# Designing a minibinder against an acyl carrier protein

The target is an acyl carrier protein from Rhodospirillales, a member of the family that carries growing acyl chains during biosynthesis.

Target sequence: MLPLQDIRTGVVTALARTTDAPETGVNLSGTLDQLGVDSLAFLRLKLILEKTFGVGLPDDFGDRLATGNDVVACVADALKSPVL

Starting binder, 94 residues: SPEKERRLKELAKEFRKLAEEYIGDPGNDPKNAEIVELSLKAVSMIAKRPKARPPKNLREAMEQLLKLLEKISKGDEQLKKILKVFKEFMKVLQ

The predicted pose of the binder on its target:
Amino acid sequence: MLPLQDIRTGVVTALARTTDAPETGVNLSGTLDQLGVDSLAFLRLKLILEKTFGVGLPDDFGDRLATGNDVVACVADALKSPVL
Amino acid sequence: SPEKERRLKELAKEFRKLAEEYIGDPGNDPKNAEIVELSLKAVSMIAKRPKARPPKNLREAMEQLLKLLEKISKGDEQLKKILKVFKEFMKVLQ
Repeated sequence: MLPLQDIRTGVVTALARTTDAPETGVNLSGTLDQLGVDSLAFLRLKLILEKTFGVGLPDDFGDRLATGNDVVACVADALKSPVL
Repeated sequence: SPEKERRLKELAKEFRKLAEEYIGDPGNDPKNAEIVELSLKAVSMIAKRPKARPPKNLREAMEQLLKLLEKISKGDEQLKKILKVFKEFMKVLQ
């Protein structure tokens, strides 16, 4: 089981890659809108996260998420019951 | 309707075949290959549950992908085939 900090690090990297931004600019407390994650970026983020962590994320990924920390929680939850 | 569901699954299968061929060719621009991969992901998610209405974020992403596919397919016959199937999929989805 990955430590929470490793999950957070991986999510920061995924958000940076999704938005073509430096990792230092990624604030997990920020809203996904503030991080620059529009509808297509949500799909890109989902793909990157699933590949990075080896998990399946819900089909409605993004509809229920407000902040970067919510993404971390979603990945952490998916890792408890990984389906590959 | 069962006919709509069957058609969506048929188009998704055709799209996957075309998309995987494009994505798997190292000669293709990796930025374009990513657009095709995202399109395949979106189509696959919808075809997996053809009775359900797609989530709002996924519907909006599909509209954005359509615009990107139209842009990158100019002068590329393989991408034009991909675009044609994607458009047909969206048409049946409506």

The site spans target D38 to K51, a mostly helical mix of hydrophobic, polar and charged residues, and the acidic stretch from target D59 to D63. The binder faces it with helices 2 and 3 and the loop between them.

All structures and outcomes here are model predictions, untested by experiment. Each candidate is compared with the parent sequence, the best design up to that point. Residues belong to the binder unless labelled as the target's.

## Candidate 1

What happens when R49N in the loop is combined with E60H in helix 3?

Result: The pair is predicted to be beneficial, and this candidate becomes the parent sequence. Position 49 gives up its salt bridge with target D59, and H60 only grazes target S39, to which E60 hydrogen-bonded. K41 also leaves target L43. However, N57 now hydrogen-bonds to target S39 and A61 packs against it. Closer seating around this serine may outweigh the losses, though neither change can be credited alone.

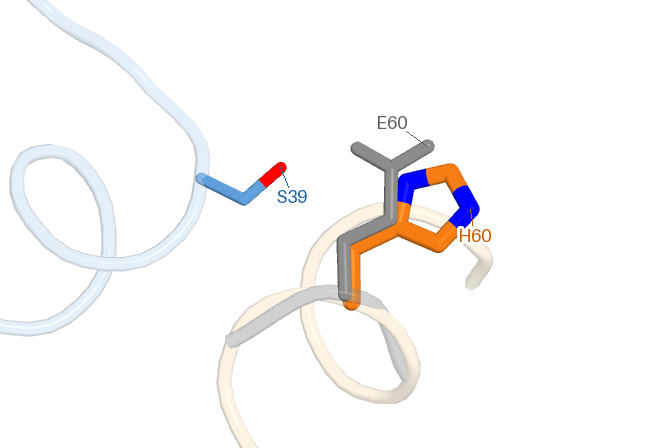
E60H beside target S39, with the old side chain gray, the new one orange and target residues blue. Only one of the repeated predictions is pictured each time, with dashes for its possible hydrogen bonds; the description keeps to bonds found in a majority of the models.

## Candidate 2

How does K4R in helix 1 fare?

Result: It is predicted to be neutral and is not kept. Neither side chain makes lasting contact with the target, and the positive charge is preserved, so the interface has little reason to respond.

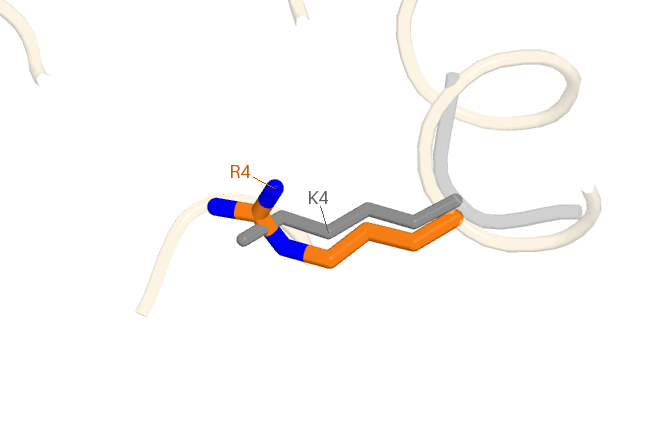
K4R, with no target residue near enough to draw.

## Candidate 3

What is the effect of E37P in helix 2?

Result: This change is predicted to be deleterious. E37 lies against target L47 and forms a salt bridge with target K51. Proline does neither, and lacking a backbone NH, it may also disturb the helix. K41 picks up contact with target L47, evidently without compensating.

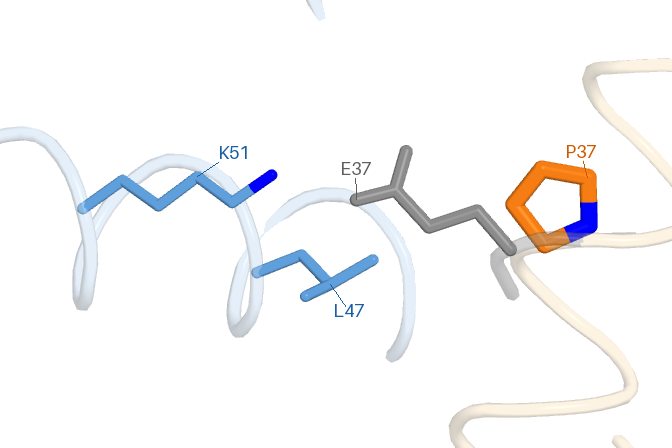
E37P with target L47 and K51.

## Candidate 4

What does L38Q do in helix 2?

Result: The substitution is predicted to be strongly deleterious. L38 nestles against target L43 and R44, whereas with glutamine the binder has no reliably modelled position on the target. A polar amide is probably costly to bury on this greasy surface.

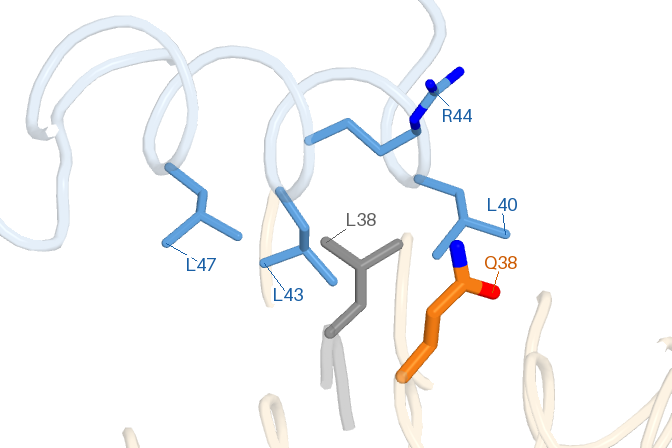
L38Q with target L40, L43, R44 and L47.

## Candidate 5

What follows from K41N and M45R in helix 2, plus L58F in helix 3?

Result: Together they are predicted to be strongly deleterious. The shorter N41 loses the salt bridge with target E50 and only brushes target L47. R45 gives up methionine's contact with target K46, though it stays against target D59 and hydrogen-bonds to its backbone. F58 packs against target L43, which L58 scarcely reached.

Elsewhere, P55 leaves target D60, and N57 loses hydrogen bonds to target S39 and the target G62 backbone. The bulkier residues may displace this end of the interface.

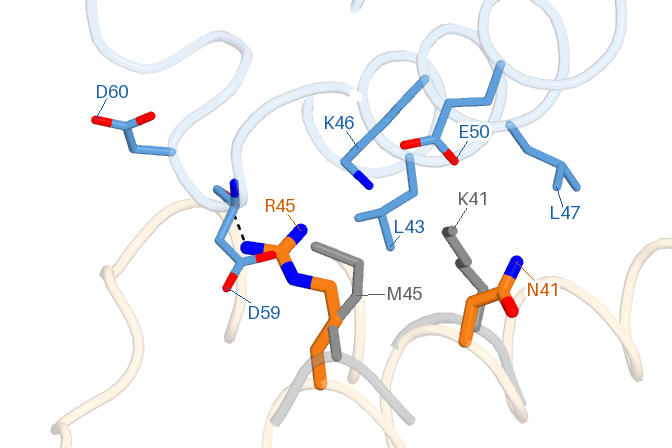
M45R and K41N with target L43, K46, L47, E50, D59 and D60.

## Candidate 6

How does the loop respond to P55K?

Result: The effect is predicted to be deleterious. P55 rests on target D59 and D60, while lysine merely skims target D63, forming no salt bridge despite the acidic surroundings. N57 loses its hydrogen bonds to target G62 and D63, and K41 moves close to the like-charged target K46. Proline's rigid ring probably shapes the loop so that N57 can reach its partners.

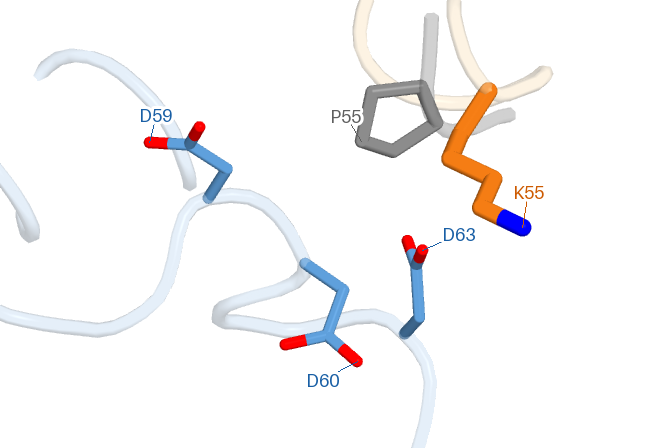
P55K with target D59, D60 and D63.

## Candidate 7

What does H60Y do in helix 3?

Result: Tyrosine here is predicted to be deleterious. Both rings make only glancing contact with target S39, so their own contacts do not explain the outcome. P55 loses target D60, and N57 loses two hydrogen bonds, one to target G62 and one to target D63, which suggests an indirect shift.

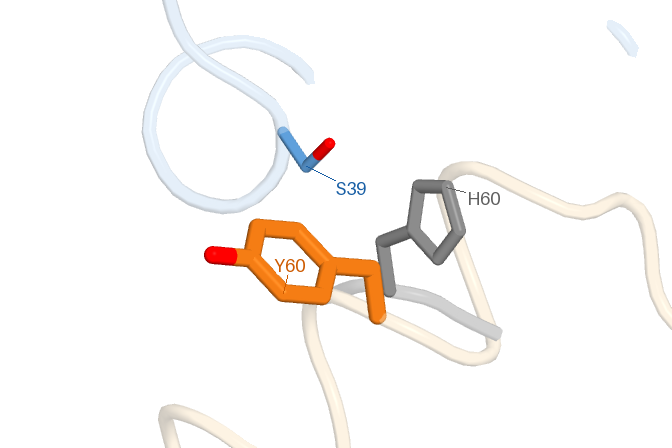
H60Y beside target S39.

## Candidate 8

How do N57D and Q64K fare together in helix 3?

Result: This combination is predicted to be deleterious. N57 hydrogen-bonds to target S39, G62 and D63, but D57 retains only a light touch on the serine. Aspartate lacks asparagine's donor group and would bring negative charge toward target D63, a plausible cause, though not an isolated one.

K64 stays against target L40, exchanging glutamine's hydrogen bonds to target D38 and the target L40 backbone for a salt bridge with that aspartate. P55 also leaves target D60, and A61 leaves target L43.

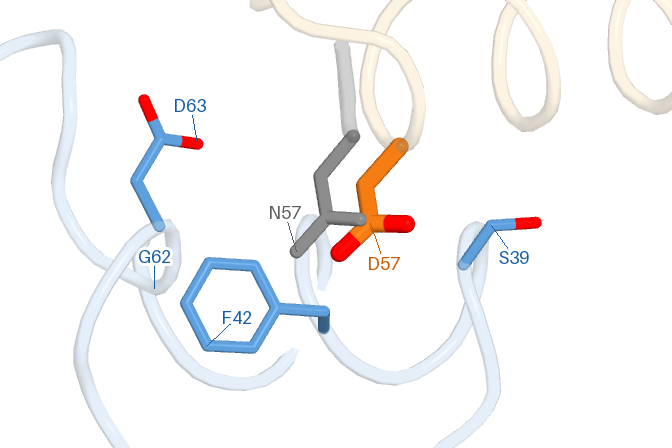
N57D with target S39, F42, G62 and D63.

## Candidate 9

What comes of E20D in helix 1, K41Y in helix 2 and Q64R in helix 3?

Result: The three are predicted to be beneficial as a set, and all enter the parent sequence. K41 offered a salt bridge with target E50. Y41 lies across target L43, K46, L47 and E50 and hydrogen-bonds to target K46 and E50. A ring tipped with a hydroxyl suits a hydrophobic patch edged with charges.

R64 replaces glutamine's hydrogen bonds with a salt bridge to target D38 and stays on target L40. Position 20 remains off the interface, while M45 loses target D59 and A61 loses target S39. Tyrosine is the likeliest contributor, but it is not tested alone.

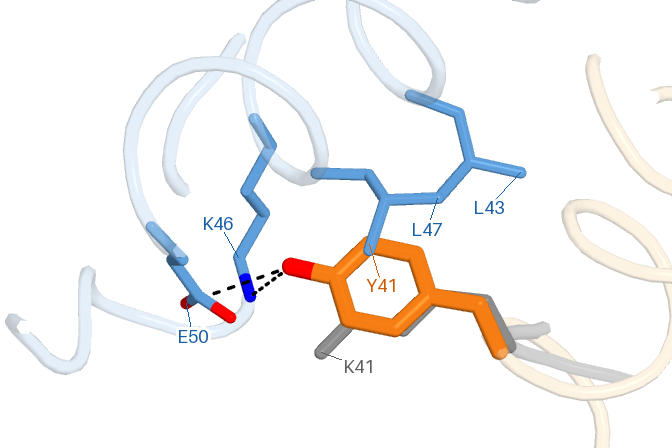
K41Y with target L43, K46, L47 and E50.

## Candidate 10

What happens with N57D, A61I and L65R, all in helix 3?

Result: This set is predicted to be strongly deleterious, leaving no dependable model of the complex. In the parent sequence, N57 bonds to target G62 and D63, A61 fits against target L40 and L43, and L65 covers target L40. Charge repulsion at 57, crowding at 61 and a buried charge at 65 could each contribute.

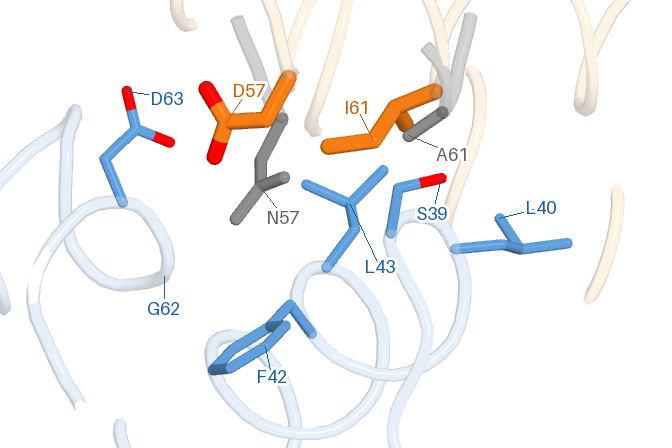
N57D and A61I laid onto the parent sequence's pose, with target S39, L40, F42, L43, G62 and D63.

## Candidate 11

What is the effect of R64M in helix 3?

Result: Methionine is predicted to be beneficial and is carried forward. The salt bridge with target D38 disappears, but contact with target L40 remains. N57 now packs against target G62, and A61 regains target S39. An exposed salt bridge often contributes little, and a flexible nonpolar chain may suit the leucine better and let the helix settle.

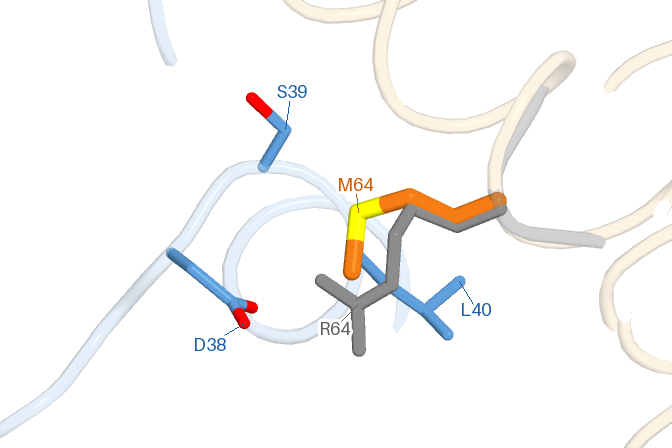
R64M with target D38, S39 and L40.

## Candidate 12

How does L65F fare in helix 3?

Result: It is predicted to be strongly deleterious. Phenylalanine keeps leucine's contact with target L40 and adds target L43. Yet L38 loses target L43, and N57 loses both its hydrogen bond to target S39 and its packing against target G62. The ring seems to gain its extra contact by crowding out its neighbors.

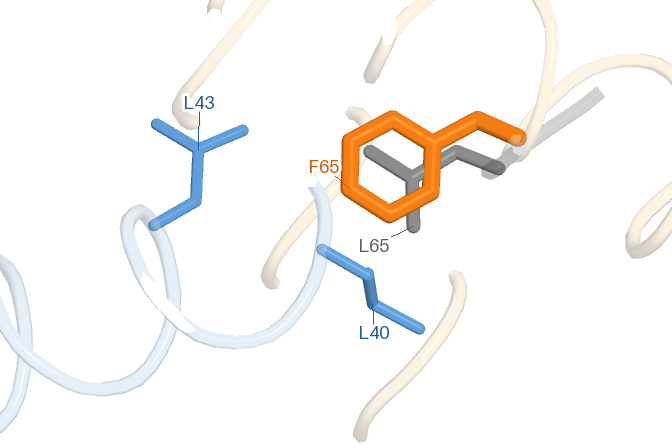
L65F with target L40 and L43.

## Candidate 13

What follows from L38M in helix 2 with L58V in helix 3?

Result: These changes are predicted to be strongly deleterious. L38 meets target L43, R44 and L47, whereas M38 keeps the arginine but trades both leucines for target L40. V58 loses leucine's faint contact with target L43. P55 also comes away from target D59 and D60, and the K56 backbone loses its hydrogen bond to target D63. Both changes stay hydrophobic, so shape probably matters, at the interface or within the binder.

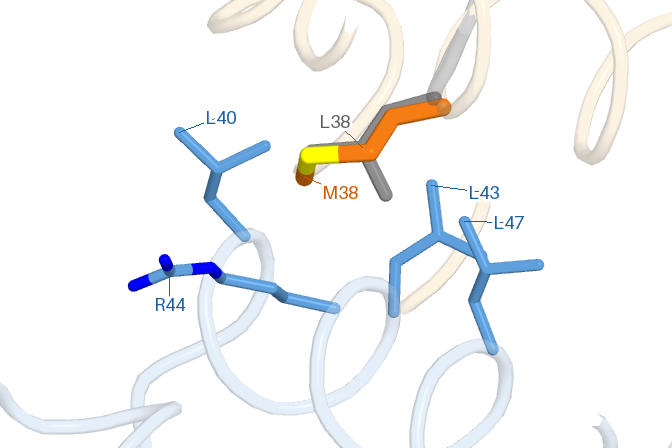
L38M with target L40, L43, R44 and L47.

## Candidate 14

What does A61G do in helix 3?

Result: The change is predicted to be deleterious. Alanine's methyl group fits among target S39, L40 and L43, while glycine only grazes the first two. M64 gains contact with target D38 and S39, but glycine probably leaves a gap and may loosen the helix.

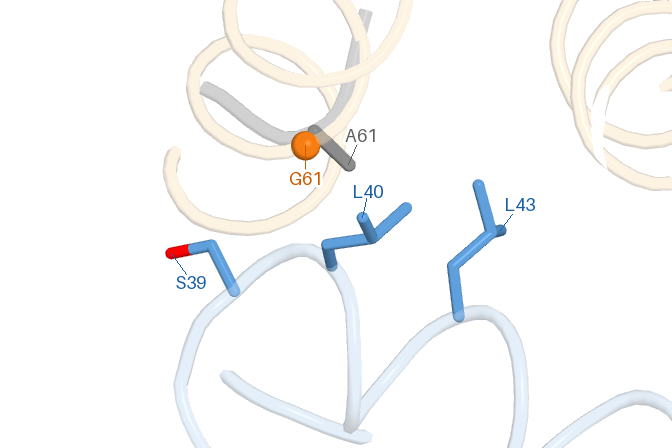
A61G with target S39, L40 and L43.

## Candidate 15

How do A61I and M64F behave together in helix 3?

Result: The pairing is predicted to be strongly deleterious. I61 keeps target S39 and L43 but loses target L40, which F64 contacts as methionine did. K48 gains a salt bridge with target D59, while M45 leaves target K46 and P55 leaves target D59 and D60. The added bulk may tilt the binder, though either change could be responsible.

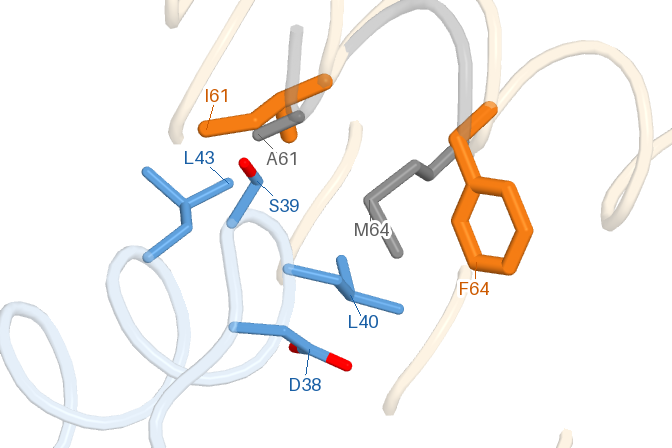
A61I and M64F with target D38, S39, L40 and L43.

## Candidate 16

What comes of A42H in helix 2, P55K in the loop and M64E in helix 3?

Result: Jointly they are predicted to be strongly deleterious, and the binder's placement becomes uncertain. H42 needs more room than A42, which just reaches target L43. K55 removes the proline resting on target D59 and D60, a change already unfavorable in candidate 6. E64 replaces a nonpolar partner of target L40 with a negative charge that target D38 could repel. Their separate shares are unknown.

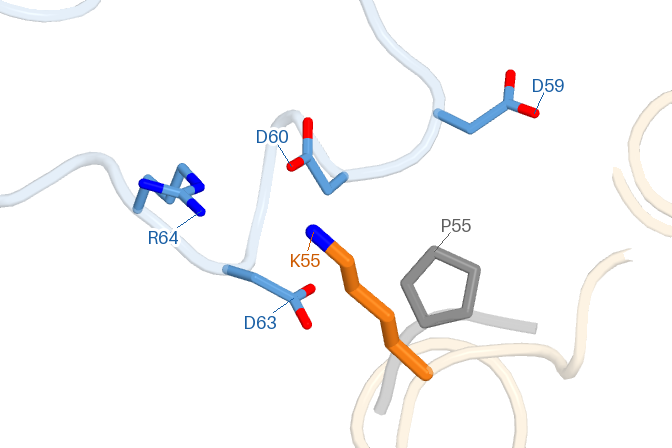
P55K laid onto the parent sequence's pose, with target D59, D60, D63 and R64.

## Candidate 17

What happens with E34G and Y41F, both in helix 2?

Result: The two are predicted to be deleterious. G34 loses glutamate's packing and salt bridge with target R44. F41 still covers target L43, K46, L47 and E50, but without a hydroxyl it cannot form tyrosine's hydrogen bonds. Either loss of polar contact, or a more flexible helix, could explain the outcome.

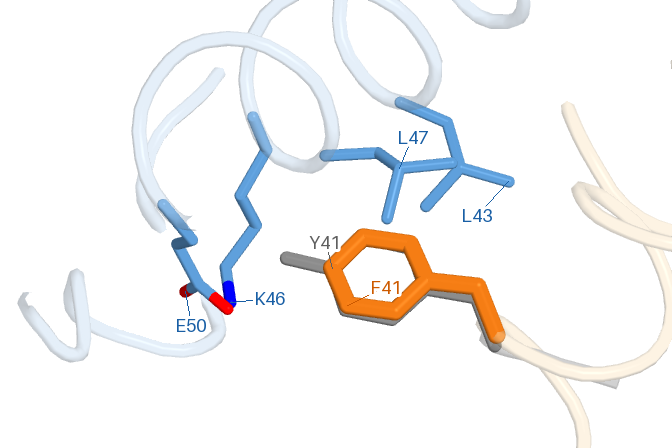
Y41F with target L43, K46, L47 and E50.

## The best design

Candidate 11 is the best overall. It carries E20D, K41Y, R49N, E60H and Q64M, is predicted to be far better than the starting binder, and has a confidently modelled interface.

Final sequence: SPEKERRLKELAKEFRKLADEYIGDPGNDPKNAEIVELSLYAVSMIAKNPKARPPKNLRHAMEMLLKLLEKISKGDEQLKKILKVFKEFMKVLQ

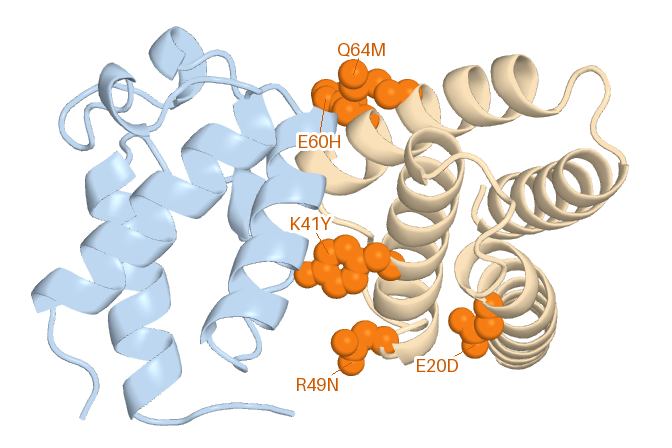
The final complex, with the target pale blue, the binder pale orange and side chains that differ from the start as orange spheres.

## What this target wants

The predictions favor closely fitted nonpolar side chains over target L40, L43 and L47: leucine at binder positions 38 and 65, alanine at 61 and methionine at 64.

Around this core, they favor glutamates at 34 and 37 to pair with target R44 and K51, and tyrosine at 41 to combine packing with hydrogen bonds to target K46 and E50. M45 also rests on target K46. Toward the acidic stretch, they favor proline at 55 and asparagine at 57, which contacts target S39, F42, G62 and D63. The evidence for 34, 41, 45 and 57 comes from combined changes.

The models disfavor glutamine at 38, proline at 37, lysine at 55, tyrosine at 60, glycine at 61 and phenylalanine at 65. Aspartate at 57 and isoleucine at 61 are suspect, appearing only in deleterious combinations. Salt bridges to target D38 and D59 look dispensable, and an added contact is a poor trade when it unseats the contacts around it.